Engineer: Which surface of the target does this nanobody cover?

Analyst: A patch made mostly of loops on a glutaredoxin from an unclassified Vulcanisaeta, with aromatic and aliphatic side chains among charged ones. Every structure and binding effect here is computed, not measured.

Engineer: The target sequence is: MIRKVIVITKDWDYLRSDLELLCERLIKSNVECEMRDLDDTESRQLVIRYGIENGIVRIPQIYVIKDGNIKRMHYEITKDVRLNVDSLIINIMNEVCSRE

The starting binder is: EVQLVESGGGLVQPGGSLRLSCAASGVKRGTYIMGWFRQAPGKGREFVATHFRRNGVGRTNYADSVKGRFTISRDNAGNSVYLQMNSLRAEDTAVYYCLFALFDRRGHVVDPEYWGQGTQVTVSS

This is the structural model for those sequences.
Amino acid sequence: MIRKVIVITKDWDYLRSDLELLCERLIKSNVECEMRDLDDTESRQLVIRYGIENGIVRIPQIYVIKDGNIKRMHYEITKDVRLNVDSLIINIMNEVCSRE
Amino acid sequence: EVQLVESGGGLVQPGGSLRLSCAASGVKRGTYIMGWFRQAPGKGREFVATHFRRNGVGRTNYADSVKGRFTISRDNAGNSVYLQMNSLRAEDTAVYYCLFALFDRRGHVVDPEYWGQGTQVTVSS
């Protein structure tokens, strides 16, 4: 069973520490999590297919890969300009555990 | 189009101080982040400091290696950011690059970011 989360961003992203926390908590929950740079070749393949909206690329982008299926996850940024890590983890775990 | 011009680099002795400036032009009204990265010869780009302001609230972040020695600030009128570098060390020698990027209304960073041409800082006896 392959359950992986890919986080695509850049080293200067102001949300980077929140994204690192997200990955850390996912790994503790037995979900593989990898941070990638937007400019990496592997990242470009995902972004070209799933990550362009009305000609605009935004970061971070978060993908759940489960048994060959890819879903881009949406997230909220709080009024204090932080990633809502708690709500995002819930949504990711729902996606990863959608069977049974 | 956004253009960034850095200045204030130079040669300084260990323990000395420099103040870097970055002026952005071509900036439309909006929310944005500005900051500093540095790159020593043969090494990757390293985060130094960032500052952003949204609705009058400012947030700063520093690399651990510069905390307590470097201070990022931004002028009230807009589009200039400064890096005050105190207690300089040989390992601070690098080309320092200014960064600029826009947020959308929900706080997402919009690609692409903009970089300045860089300003050389050399800390040597």
């Amino acid at each position: 069973m392959i359950r992986k989360v890919i986080v695509i961003t850049k080293d200067w992203d102001y949300l980077r520490s929140d994204l690192e926390l997200l990955c850390e908590r996912l790994i503790k929950s037995n979900v593989e999590c990898e941070m990638r740079d937007l400019d990496d070749t592997e990242s470009r393949q995902l972004v070209i297919r799933y990550g362009i909206e009305n000609g605009i690329v935004r970061i971070p982008q978060i993908y759940v890969i489960k048994d060959g299926n890819i879903k881009r996850m949406h997230y909220e940024i709080t009024k204090d300009v932080r990633l809502n890590v708690d709500s995002l983890i819930i949504n990711i775990m729902n996606e990863v555990c959608s069977r049974e | 189009e956004v253009q960034l011009v850095e200045s204030g680099g130079g040669l300084v002795q260990p323990g000395g101080s420099l103040r870097l400036s970055c002026a952005a032009s071509g900036v439309k009204r909006g929310t944005y982040i500005m900051g500093w990265f540095r790159q020593a010869p043969g090494k990757g780009r390293e985060f130094v400091a960032t500052h952003f302001r949204r609705n009058g609230v400012g947030r700063t972040n520093y690399a651990d290696s510069v905390k307590g020695r470097f201070t990022i600030s931004r002028d009230n009128a807009g589009n200039s950011v400064y890096l005050q570098m105190n207690s300089l060390r040989a390992e601070d020698t690098a080309v320092y690059y200014c960064l600029f990027a826009l947020f959308d209304r929900r706080g997402h960073v919009v690609d692409p970011e903009y970089w300045g041409q860089g300003t050389q800082v050399t800390v040597s006896s």

Numbering runs sequentially along each chain, with no antibody scheme. Is mutating the binder's glycine 107 to alanine and aspartate 111 to asparagine predicted to strengthen or weaken binding?

Analyst: Predicted to weaken it. In CDR3, Ala107 meets target Arg58 but loses glycine's backbone hydrogen bond to Tyr14. Asn111 gives up a salt bridge to target Lys10, packing against Leu38 and Val57, and a backbone bond to Val57. Either mutation could be responsible.

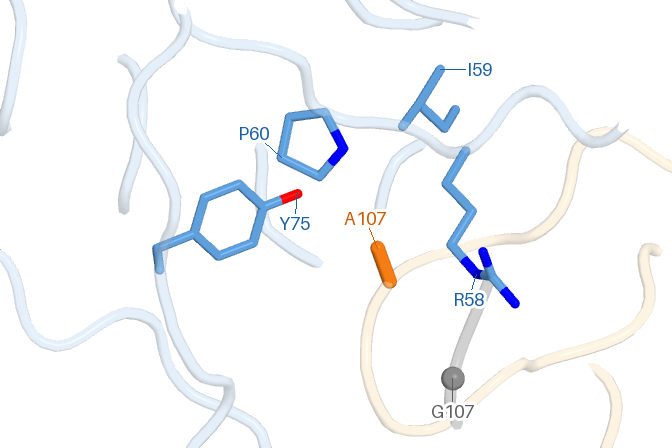
Glycine 107 to alanine near target Arg58 and Tyr75, with the old binder overlaid on the new pose, the old side chain gray, the new orange and target residues blue. Throughout, dashed lines are the polar contacts of just the one model drawn; the description keeps to bonds found in a majority of the models.

Engineer: Do phenylalanine 103 to lysine and glutamate 113 to phenylalanine make a weaker or stronger partner?

Analyst: Much weaker, the predictions suggest, with no reliable placement of the binder. In CDR3, Phe103 lay against target Tyr14, while Glu113 touched Trp12 and paired with Lys10. The two effects cannot be separated.

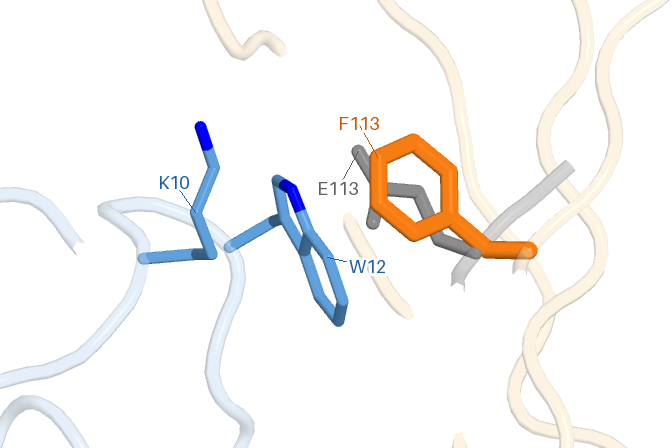
Glutamate 113 to phenylalanine, with target Lys10 and Trp12.

Engineer: In what direction, if any, would aspartate 111 to tryptophan move binding?

Analyst: Sharply upward in the predictions, making this candidate the running best. Trp111 keeps the contacts with target Leu38 and Val57, including the backbone bond, although both it and binder Glu113 now lack salt bridges to target Lys10. A large ring probably suits those nonpolar neighbours better than a charge does.

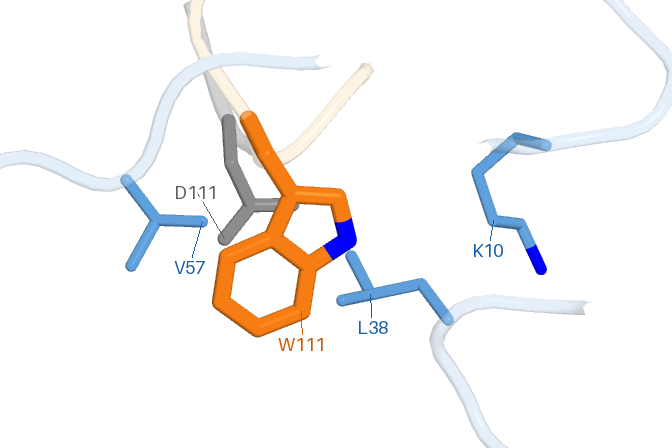
Aspartate 111 to tryptophan, with target Lys10, Leu38 and Val57.

Engineer: Following alanine 101 to phenylalanine and valine 110 to leucine, how does the binder compare with the running best?

Analyst: It is predicted to bind far worse. In CDR3, position 101 still meets target Trp12, while 110 moves from grazing Ile56 and Val57 to resting against Arg58. Crowding is possible, but the contacts leave the drop unexplained.

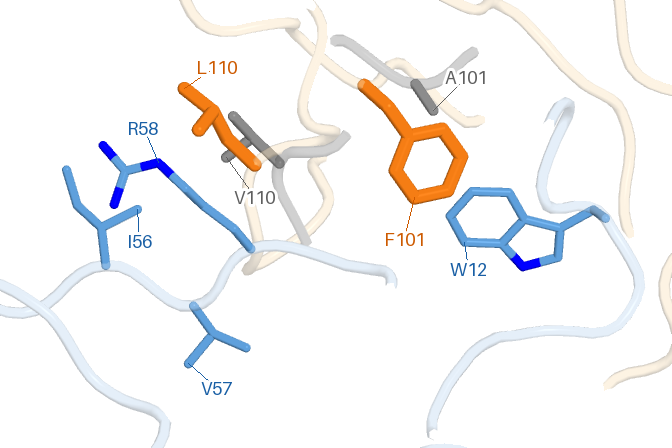
Alanine 101 to phenylalanine and valine 110 to leucine, with target Trp12 and Arg58.

Engineer: Is arginine 106 to aspartate predicted to strengthen or weaken binding?

Analyst: Neither; predicted binding stays about the same, so Arg106 remains. Either side chain at this CDR3 position only brushes target Ile77, which may be why reversing the charge matters little.

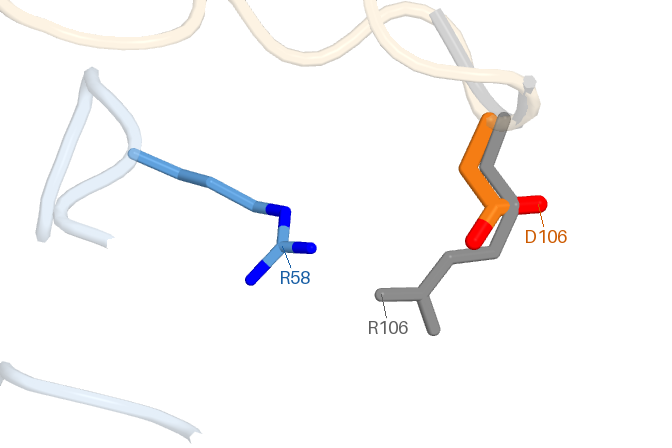
Arginine 106 to aspartate, with target Arg58.

Engineer: Is a candidate with asparagine 55 to phenylalanine and leucine 99 to isoleucine a weaker or stronger partner?

Analyst: Weaker, as modelled. Position 55 in CDR2 stays at the fringe of target Lys79 and Val81, and 99 in CDR3 stays against Trp12. Binder His108 loses target Ile77, but no clear cause emerges.

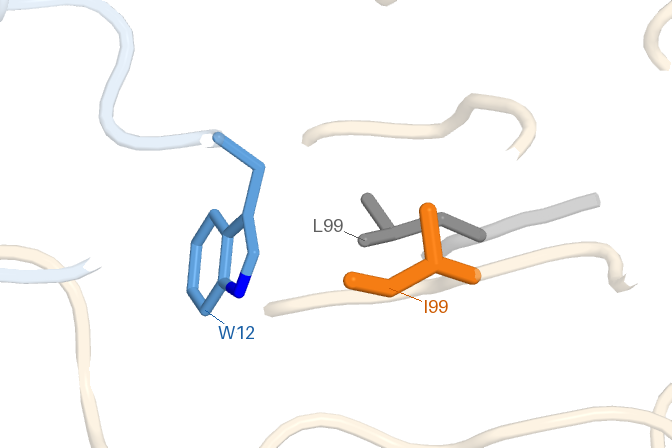
Leucine 99 to isoleucine, with target Trp12.

Engineer: Which way would isoleucine 33 to valine and arginine 59 to isoleucine move binding?

Analyst: Steeply downward, by prediction. Shortening position 33 in CDR1 loses its contact with target Tyr14. In CDR2, Arg59 hydrogen-bonded to the backbone of target Asp80 and Val81 and lay against Arg82; isoleucine merely rests on Val81. Both losses may contribute.

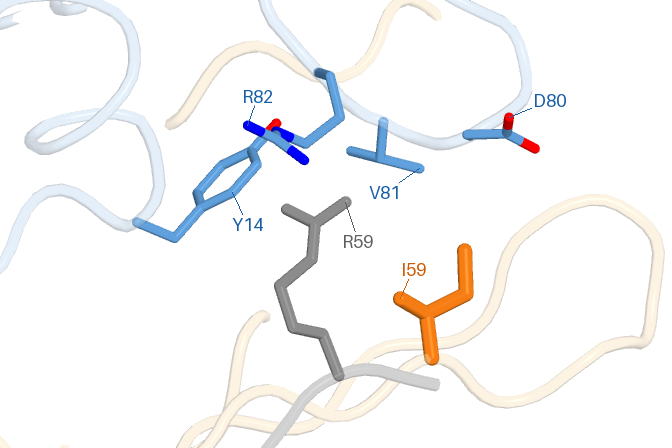
Arginine 59 to isoleucine, with target Asp80, Val81 and Arg82.

Engineer: After phenylalanine 52 to isoleucine, how does the binder compare with the running best?

Analyst: It is expected to bind comparably, and Phe52 stays. Isoleucine in this CDR2 position still reaches target Tyr14 and Val81, suggesting that nonpolar bulk suffices without a ring.

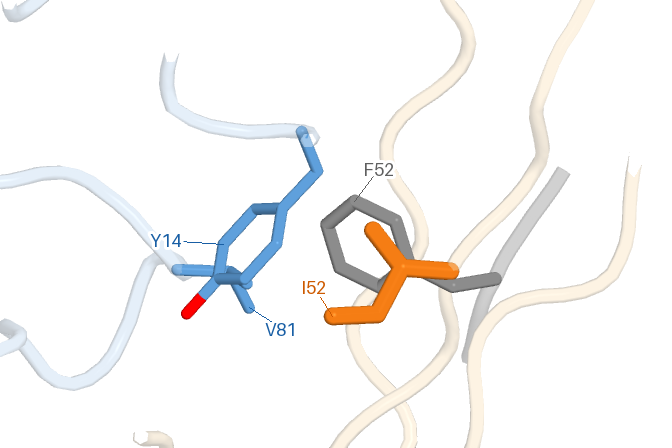
Phenylalanine 52 to isoleucine, with target Tyr14 and Val81.

Engineer: Should arginine 59 to leucine strengthen or weaken binding?

Analyst: It is predicted to weaken it. Leucine only skims target Val81, and its side chain cannot donate hydrogen bonds. Arginine's bonds to that loop apparently outweigh any repulsion from target Arg82.

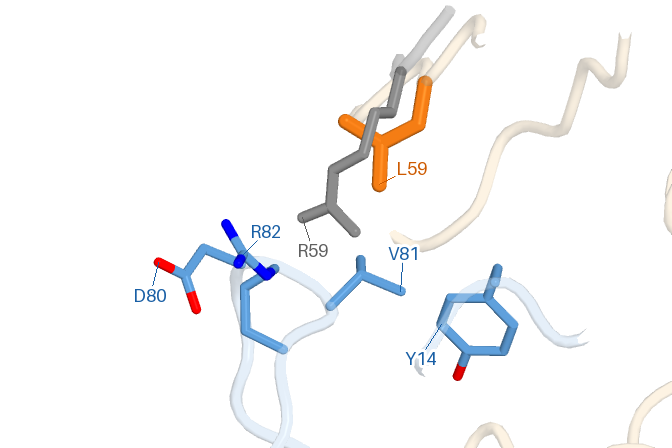
Arginine 59 to leucine, with target Asp80, Val81 and Arg82.

Engineer: Does asparagine 55 to serine give a weaker or stronger partner?

Analyst: Apparently neither in the predictions, so it is not kept. Serine loses only glancing contacts with target Lys79 and Val81, which probably contribute little.

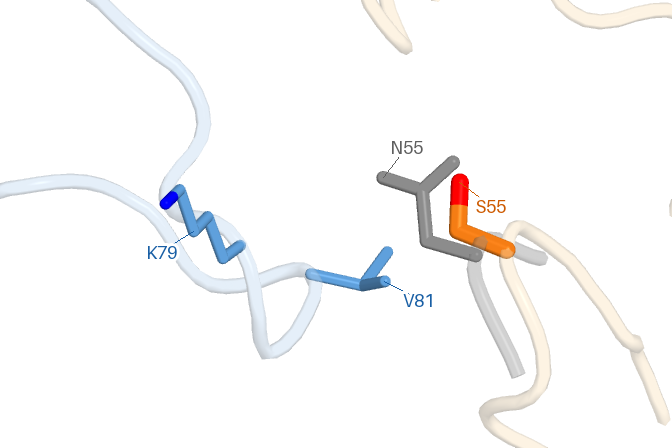
Asparagine 55 to serine, with target Lys79 and Val81.

Engineer: Where would mutating the binder's phenylalanine 52 to leucine and valine 57 to arginine take binding?

Analyst: Downward, as computed. Leu52 retains target Tyr14 and Val81. Nearby in CDR2, valine sat against target Asp80 and Val81, whereas arginine only grazes Lys79 and Asp80. That lost packing may matter, though neither mutation is tested alone.

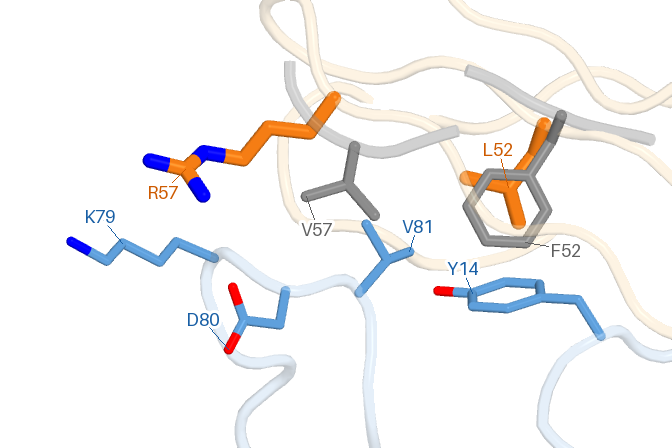
Phenylalanine 52 to leucine and valine 57 to arginine, with target Tyr14, Asp80 and Val81.

Engineer: With arginine 59 to histidine and glycine 107 to isoleucine, how does the candidate compare with the running best?

Analyst: Predicted binding is far worse, with no dependable bound arrangement. The original residues hydrogen-bonded to the target's Val81 loop and Tyr14 respectively, so two anchors may be disturbed at once.

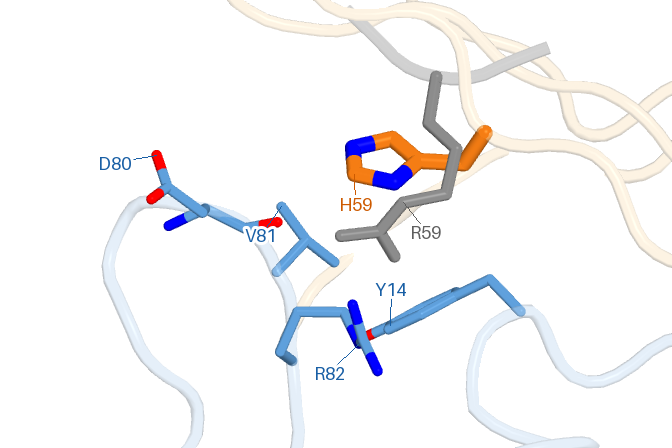
Arginine 59 to histidine, with target Tyr14, Asp80 and Val81.

Engineer: Are leucine 99 to valine and glycine 107 to proline predicted to strengthen or weaken binding?

Analyst: Predicted to weaken it greatly, leaving the binder's position uncertain. Valine has less reach toward target Trp12, and proline constrains the backbone that bonded to target Tyr14. Either could be the cause.

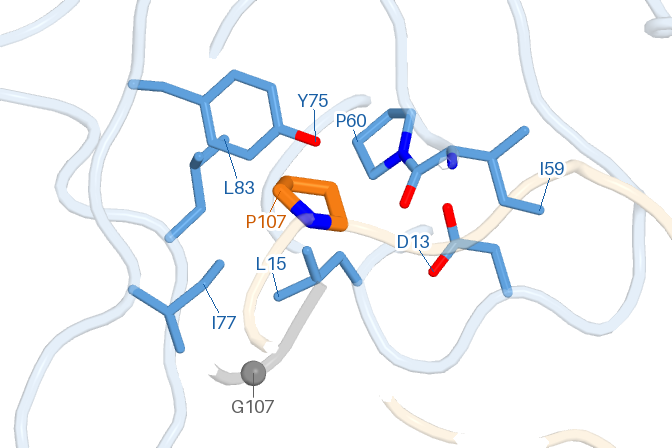
Glycine 107 to proline, overlaid on the earlier design's pose near target Leu15, Pro60 and Tyr75.

Engineer: Is the arginine 59 to valine candidate a weaker or stronger partner?

Analyst: Weaker, the predictions indicate. Valine makes no lasting target contact, and binder Val57 also loses target Asp80 and Val81. The long arginine may help hold CDR2 against that loop.

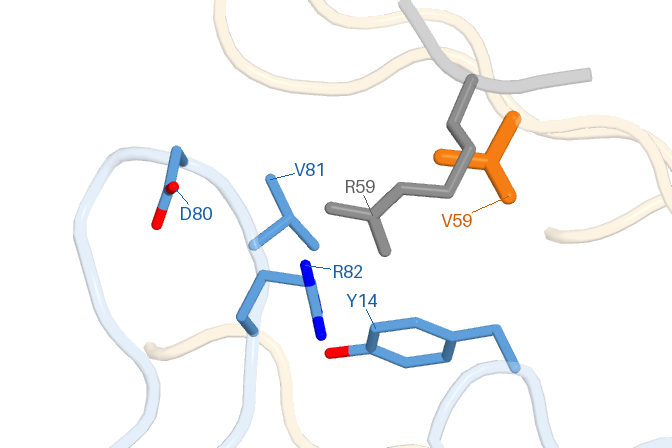
Arginine 59 to valine, with target Asp80, Val81 and Arg82.

Engineer: In what direction, if any, would arginine 54 to methionine move binding?

Analyst: Predicted binding stays put, and Arg54 is retained. Both side chains lean from CDR2 onto target Val81, so the charge seems dispensable.

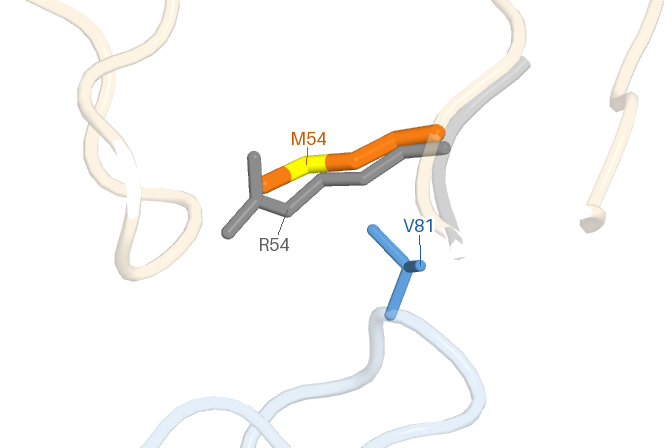
Arginine 54 to methionine, with target Val81.

Engineer: Following histidine 108 to isoleucine and valine 109 to alanine, how does the binder compare with the running best?

Analyst: It is predicted to bind better, and both CDR3 mutations carry forward. Ile108 keeps target Arg58 and Tyr75 but drops Ile77. Ala109 releases target Tyr14 while keeping Trp12 and the backbone bond to Ile59. Binder Arg59 gains hydrogen bonds to target Ser17 and the Tyr14 backbone, so the pair may allow a better fit around Tyr14.

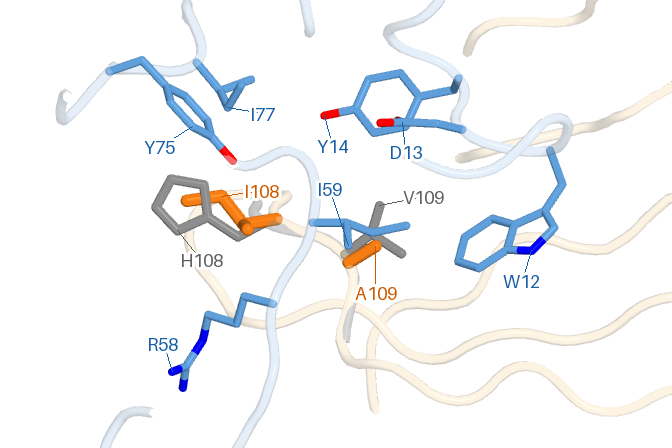
Histidine 108 to isoleucine and valine 109 to alanine, with target Trp12, Tyr14, Arg58, Ile59 and Tyr75.

Engineer: Would phenylalanine 103 to leucine and glycine 107 to phenylalanine strengthen or weaken binding?

Analyst: They are predicted to strengthen it, and both are kept. Leu103 holds target Tyr14 but loses Trp12. Phe107 preserves the backbone bond to target Tyr14 and adds contact with Val81. That nonpolar packing may help, but neither mutation can be credited alone.

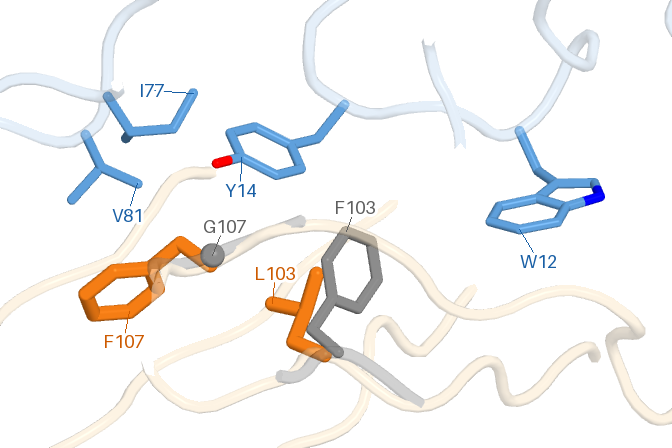
Phenylalanine 103 to leucine and glycine 107 to phenylalanine, with target Trp12, Tyr14 and Val81.

Engineer: Which candidate is best overall?

Analyst: That one, with Leu103, Phe107, Ile108, Ala109 and Trp111, is predicted to bind far better than the start: EVQLVESGGGLVQPGGSLRLSCAASGVKRGTYIMGWFRQAPGKGREFVATHFRRNGVGRTNYADSVKGRFTISRDNAGNSVYLQMNSLRAEDTAVYYCLFALLDRRFIAVWPEYWGQGTQVTVSS

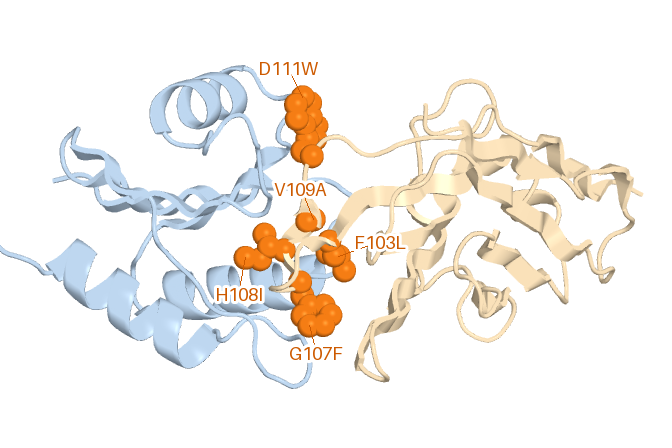
The whole final complex, with the target pale blue, the binder pale orange and side chains that differ from the start as orange spheres.

Engineer: What does this target want from a binder?

Analyst: The predictions favor nonpolar cover for target Trp12 and Tyr14, supplied by binder Ile33, Phe37, Phe52, Leu99, Ala101 and Leu103. Binder positions 109 and 111 bond backbone to backbone with target Ile59 and Val57, and binder Asp104 pairs with target Arg58. The clearest preferences are tryptophan at 111, against target Leu38 and Val57, and arginine at 59, donating hydrogen bonds to the target backbone. Ile108 with Ala109, and Leu103 with Phe107, are favored as pairs.

Binder positions 52, 54, 55 and 106 tolerate the single mutations tried. The predictions argue against aliphatic residues at 59 and, less certainly because these came in pairs, against valine at 33, arginine at 57, beta-branching at 99, added bulk at 101 and 110, lysine at 103, and proline or isoleucine at 107.